Fitting an antibody to a DUF1311 protein

How does an antibody grip a surface where alanines, which offer little more than a methyl group, lie among charged and polar side chains? This is the problem posed by a largely helical site on a DUF1311 domain-containing protein from Enterobacterales. Every structure and outcome here is computed, and none has been measured.

Target: MKKTTLSLLLFAAGHASAAPSLMQAWPSCDIKAQHDAKGETGGSIRDPLQAHISVRVNVLQADISNARKARHLTESQSEQLWRHADRIRKDTDGYVKQQGFLSAAERASYDRELDDITGKLCRAVK

Starting antibody Fv: VH: QITLKESGPTLVKPTQTLTLTCTVSGFSLTSYHVHWIRQPPGKALEWLGVILGNGGTNYNAAFMSRLTITKDNSKNQVVLTMNNMDPVDTATYYCAREEKKKTAFDYWGQGTLVTVSS VL: DIQMTQSPSSLSASVGDRVTITCKASQDIPNRLAWYQQKPGKAPKLLIYDASKRHTGVPDRFSGSGYGTDFTFTISSLQPEDIATYFCQQYYSLPFTFGQGTKLEIK

Antibody residues are marked HC or LC, for heavy or light chain, and numbered sequentially along each; unmarked residues are the target's. Initially, HC His33 hydrogen-bonds to Glu106, CDR-H2 lies along the helix from Ala105 to Arg112, and CDR-L3 meets Ala104 and Ala108.

1. What does LC R32M do in CDR-L1, where the arginine only grazes Phe101? Predicted affinity is about the same, and the starting design remains the current lead. Methionine finds no lasting partner, and the arginine seems to contribute little at this stage.

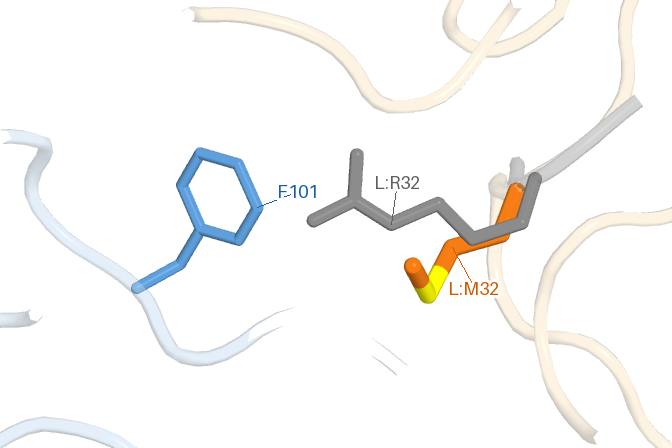
LC R32M beside Phe101, with the old side chain gray, the new one orange and the target blue. Throughout, dashed lines are the polar contacts of just the one model drawn; some don't hold up in repeat predictions, and the text doesn't count them.

2. HC Lys101 in CDR-H3 brushes Phe101, while LC Leu94 in CDR-L3 rests on Ala104 and Ala108. How does HC K101L/LC L94F fare? It is a poorer predicted binder and is dropped. No reliable pose emerges, so contacts cannot explain the loss or assign it to either mutation.

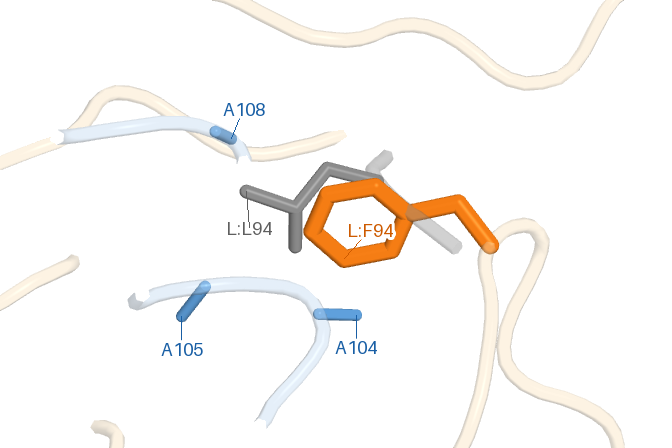
LC L94F with Ala104, Ala105 and Ala108.

3. What follows from HC N58W in CDR-H2, where the asparagine lies against Ala108? The prediction hardly moves, and asparagine stays. Tryptophan lies against the same alanine, apparently gaining nothing from its larger surface.

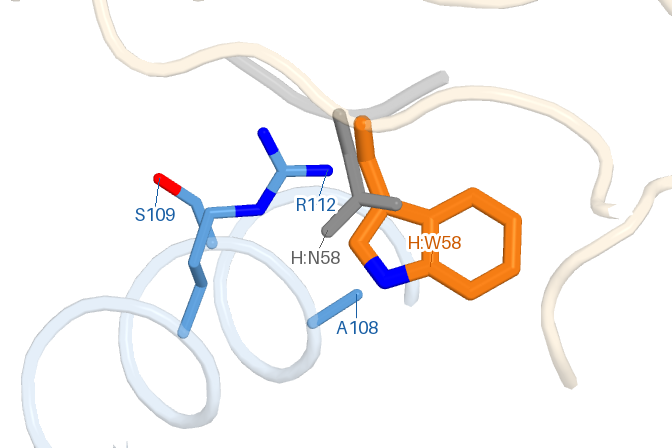
HC N58W with Ala108, Ser109 and Arg112.

4. HC Thr103 in CDR-H3 has no consistent contact with the target, so what does HC T103Q change? It is predicted to stabilize the complex and becomes the current lead. Glutamine reaches Phe101, and HC Asn58 gains a hydrogen bond to the Ala105 backbone. Either the added reach or a resettling of the interface could be responsible.

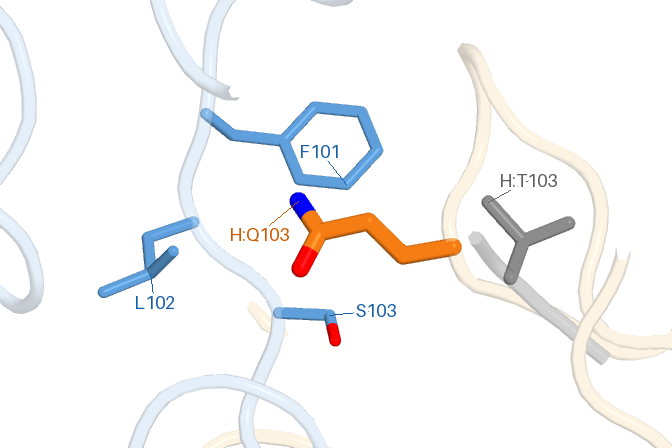
HC T103Q with Phe101, Leu102 and Ser103.

5. With that glutamine on Phe101, and HC Lys101 skimming Gln98, Gln99 and Phe101, what comes of HC K101E/Q103L? Predicted affinity is lower, and both mutations are discarded. The variant reverses a charge and removes an amide, but without a dependable pose the cause stays open.

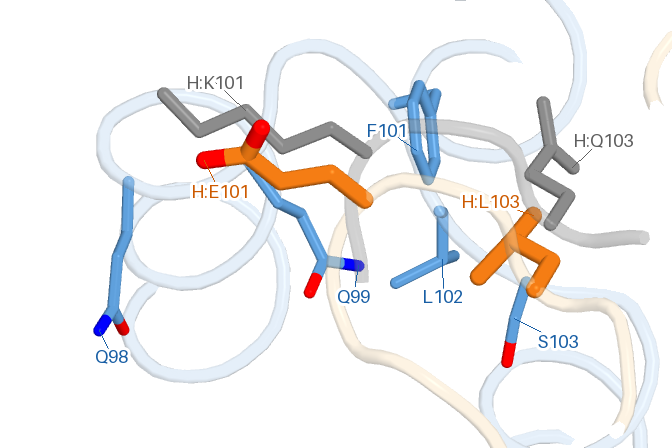
HC K101E/Q103L with Gln98, Gln99, Phe101 and Ser103.

6. LC Pro30 in CDR-L1 has no steady partner. What happens with LC P30Y? The variant is predicted to bind more tightly and is carried forward. Tyrosine settles against Pro48, plausibly because aromatic faces pair well with proline rings. Two other changes may help: HC Lys101 hydrogen-bonds to the Gln98 backbone, and HC Glu98 no longer sits close to the like-charged Glu106.

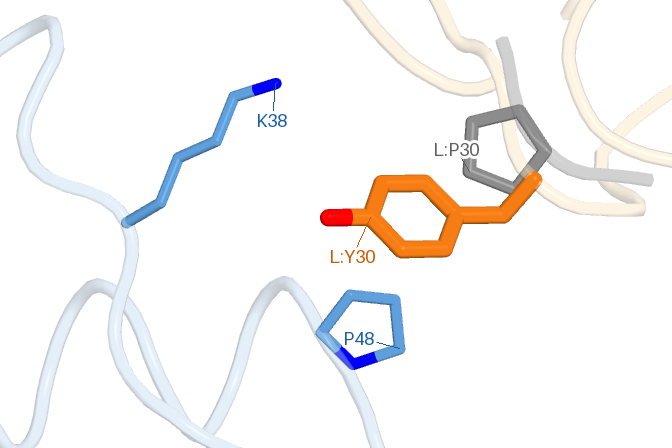
LC P30Y with Lys38 and Pro48.

7. HC Asn58 now hydrogen-bonds to Arg112 and the Ala105 backbone. What is the effect of HC N58F? It gives a better predicted binder, which becomes the current lead. Phenylalanine gives up those bonds and spreads across Ala108, Ser109 and Arg112. Since tryptophan made no difference in an earlier background, the fit of the ring probably matters more than bulk.

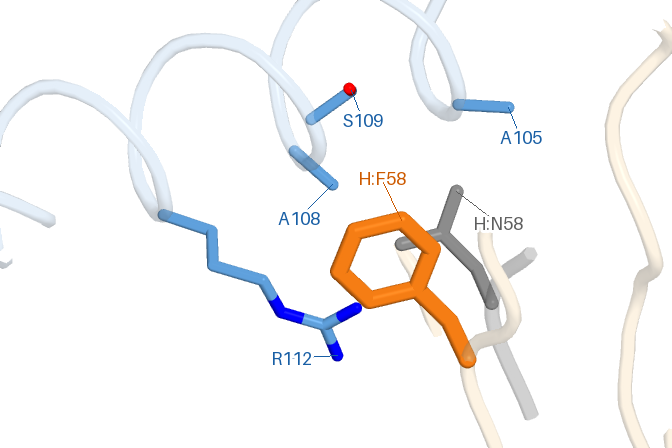
HC N58F with Ala105, Ala108, Ser109 and Arg112.

8. Next door, HC Thr57 hydrogen-bonds to Arg112 through its backbone. How does HC T57I compare? Predicted affinity is essentially unchanged, so threonine remains. Isoleucine makes the same bond, as one might expect of a main-chain interaction.

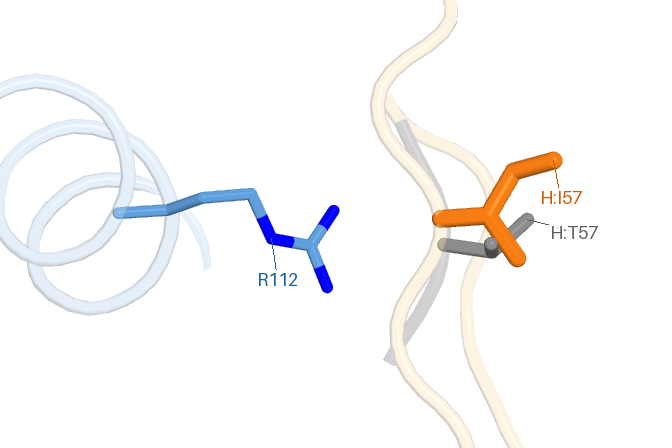
HC T57I with Arg112.

9. HC Gly56 in CDR-H2 lacks a stable contact, and LC Ser93 in CDR-L3 just reaches Ala104. What do two carboxylates, HC G56D/LC S93D, do here? The variant is superior by the score, and both are kept. HC Asp56 and HC Asn54 hydrogen-bond to Ser109, LC Tyr92 gains contact with Pro48, and LC Asp93 lightly meets Ala104 and Arg107. Nearby target arginines may favor acids, though neither mutation can be credited alone.

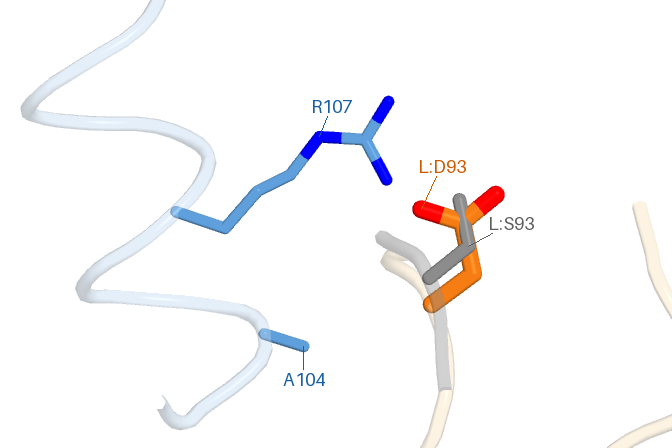
LC S93D with Ala104 and Arg107.

10. By now LC Arg32 forms a salt bridge with Asp47, and LC Leu94 sits on Ala104. Where does LC R32S/L94W take the design? It is predicted to bind far more weakly and is set aside. There is no trustworthy pose to inspect; losing the charge pair and crowding the helix are both possible causes.

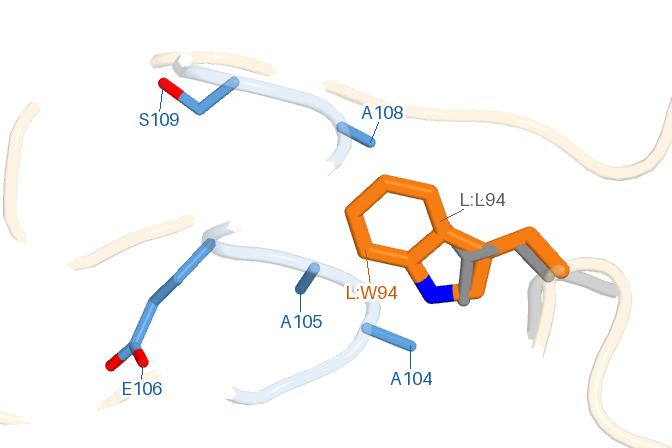
LC L94W, overlaid on the earlier design's pose, with Ala104, Ala105, Glu106, Ala108 and Ser109.

11. HC His33 in CDR-H1 leans on and hydrogen-bonds to Glu106, while HC Asp56 bonds to Ser109. What about HC H33R/D56T? It is comparable by the score, and the current lead stands. Arginine forms a salt bridge with Glu106, bonds to Ser103 and presses against Ala105 and Glu106. Threonine only brushes Ser109 and Arg112, and both hydrogen bonds to Ser109 disappear, so gains and losses may cancel.

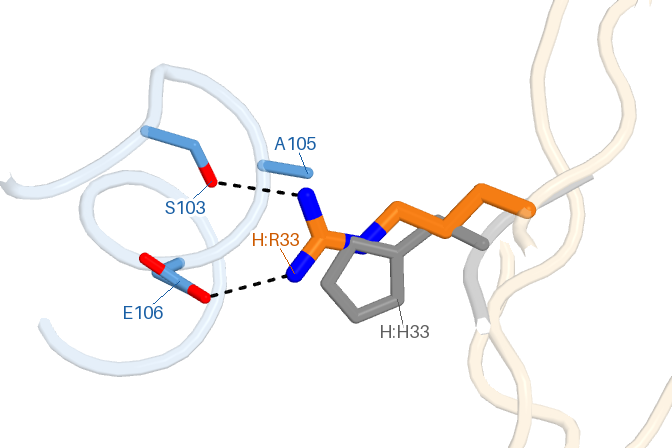
HC H33R with Ser103, Ala105 and Glu106.

12. What if LC L94N replaces the leucine on Ala104 with a polar side chain of similar size? Predicted affinity is much lower, so leucine stays. Asparagine scarcely reaches Ala104 and Ala108, and HC His33 loses its hold on Glu106. An amide is a poor partner for methyl groups, and leucine probably also helps seat the neighboring heavy chain.

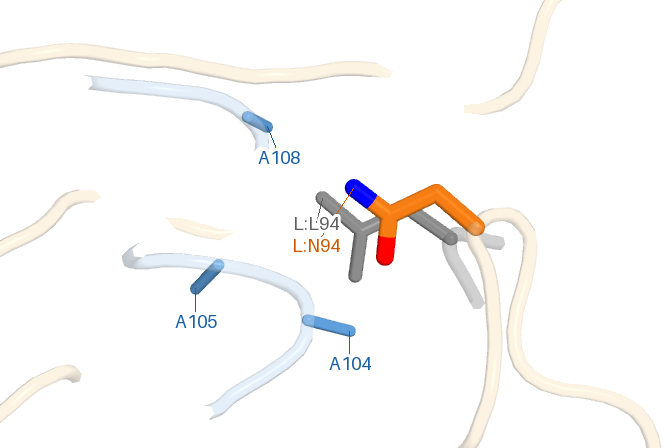
LC L94N with Ala104, Ala105 and Ala108.

13. HC Phe58 covers Ala108, Ser109 and Arg112, and LC Leu94 covers Ala104. What results from enlarging both with HC F58W/LC L94F? The pair is predicted to destabilize the complex greatly and is rejected. Tryptophan retains Ala108 and Arg112, the new phenylalanine meets Ala104, Ala105 and Ala108, and HC Gln103 picks up Ser103. However, HC His33 leaves Glu106 and HC Asn54 loses its bond to Ser109, suggesting that added bulk pushes polar partners apart.

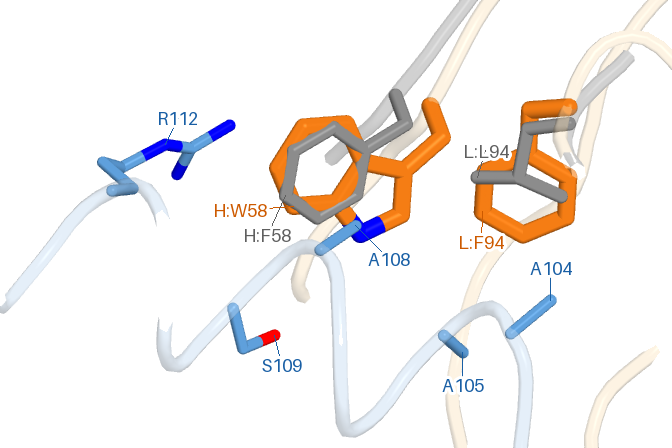
HC F58W/LC L94F with Ala104, Ala105, Ala108, Ser109 and Arg112.

14. HC Lys101 donates a hydrogen bond to the Gln98 backbone. How does the design respond to HC K101Q? Predicted binding is much the same, and lysine is retained. Glutamine merely skims Gln98, Gln99 and Phe101, and LC Tyr92 slips off Pro48, so neither lost contact appears essential.

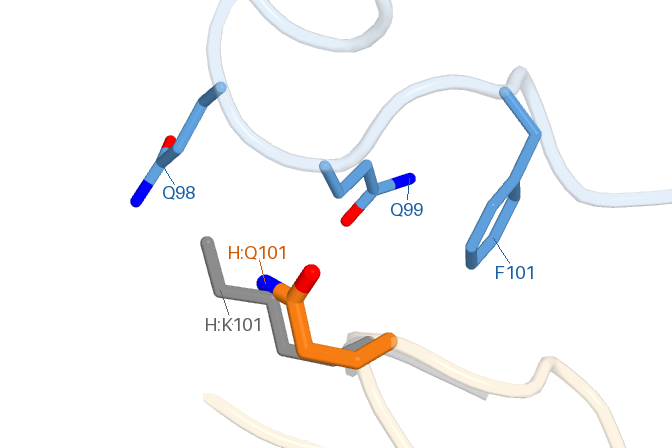
HC K101Q with Gln98, Gln99 and Phe101.

15. HC Lys100 in CDR-H3 grazes Gln99 and Phe101, while LC Tyr92 in CDR-L3 lies over Pro48 and Leu49. What does HC K100H/LC Y92G do? It is a roughly equivalent predicted binder and is not adopted. Histidine makes only glancing contact with Gln98, Gln99 and Phe101, as does glycine with Leu49 and Ala104. LC Arg32 now rests on Leu49, perhaps compensating for the missing ring.

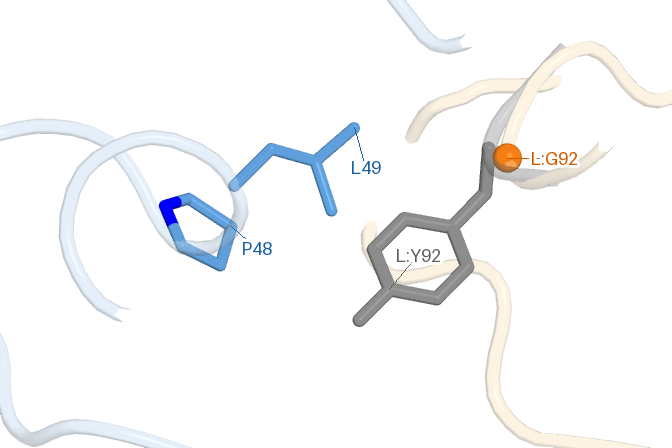
LC Y92G with Pro48 and Leu49.

16. In CDR-H3, HC Glu99 brushes Phe101 and HC Gln103 rests against it. What comes of shortening both with HC E99D/Q103G? Predicted affinity is higher, and the variant becomes the current lead. Both new residues touch Phe101 only faintly, so the contacts do not explain the gain. A change in loop shape or flexibility is one possibility.

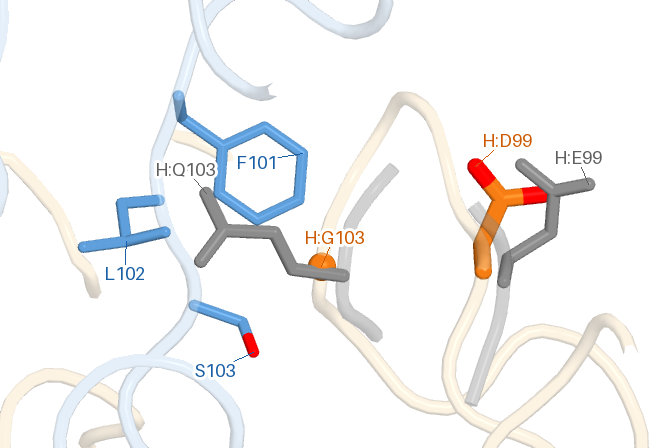
HC E99D/Q103G with Phe101, Leu102 and Ser103.

This last variant is the best overall and a far better predicted binder than the start. It carries HC G56D/N58F/E99D/T103G and LC P30Y/S93D, and its interface is modelled with confidence.

Final design: VH: QITLKESGPTLVKPTQTLTLTCTVSGFSLTSYHVHWIRQPPGKALEWLGVILGNGDTFYNAAFMSRLTITKDNSKNQVVLTMNNMDPVDTATYYCAREDKKKGAFDYWGQGTLVTVSS VL: DIQMTQSPSSLSASVGDRVTITCKASQDIYNRLAWYQQKPGKAPKLLIYDASKRHTGVPDRFSGSGYGTDFTFTISSLQPEDIATYFCQQYYDLPFTFGQGTKLEIK

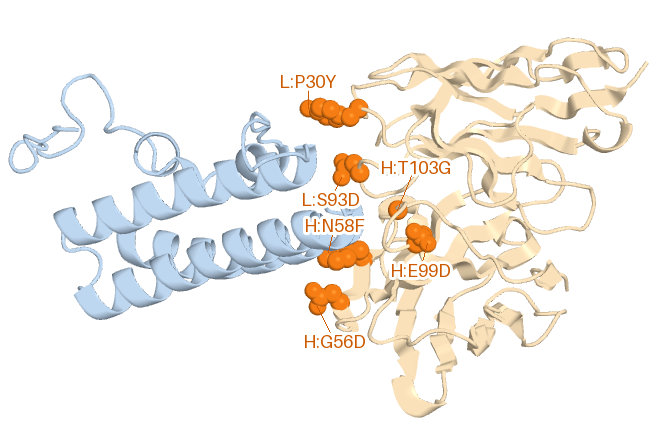
The final complex, with the target pale blue, the antibody pale orange and side chains that differ from the start as orange spheres.

What, then, does this target want? The predictions favor moderately sized hydrophobic cover for its alanines: LC Leu94 and LC Phe96 on Ala104, HC Val50 and HC Leu52 on Ala105, and HC Phe58 across Ala108, Ser109 and Arg112. They also favor an aromatic ring, LC Tyr30, against Pro48.

Around these, the favored design places polar partners: HC His33 with Glu106, HC Asp56 with Ser109, the HC Thr57 backbone with Arg112, and salt bridges from LC Arg32 to Asp47 and LC Asp93 to Arg107. HC Glu98 bonds to Ser103, although it again lies near Glu106. Beside Phe101, the short HC Asp99 and HC Gly103 are favored as a pair.

Above all, the predictions discourage disturbing LC Leu94. Asparagine alone is very costly there, and every variant with an aromatic replacement also fares worse, though always alongside a second mutation. Extra packing is best avoided when it comes at the expense of the bonds to Glu106 and Ser109.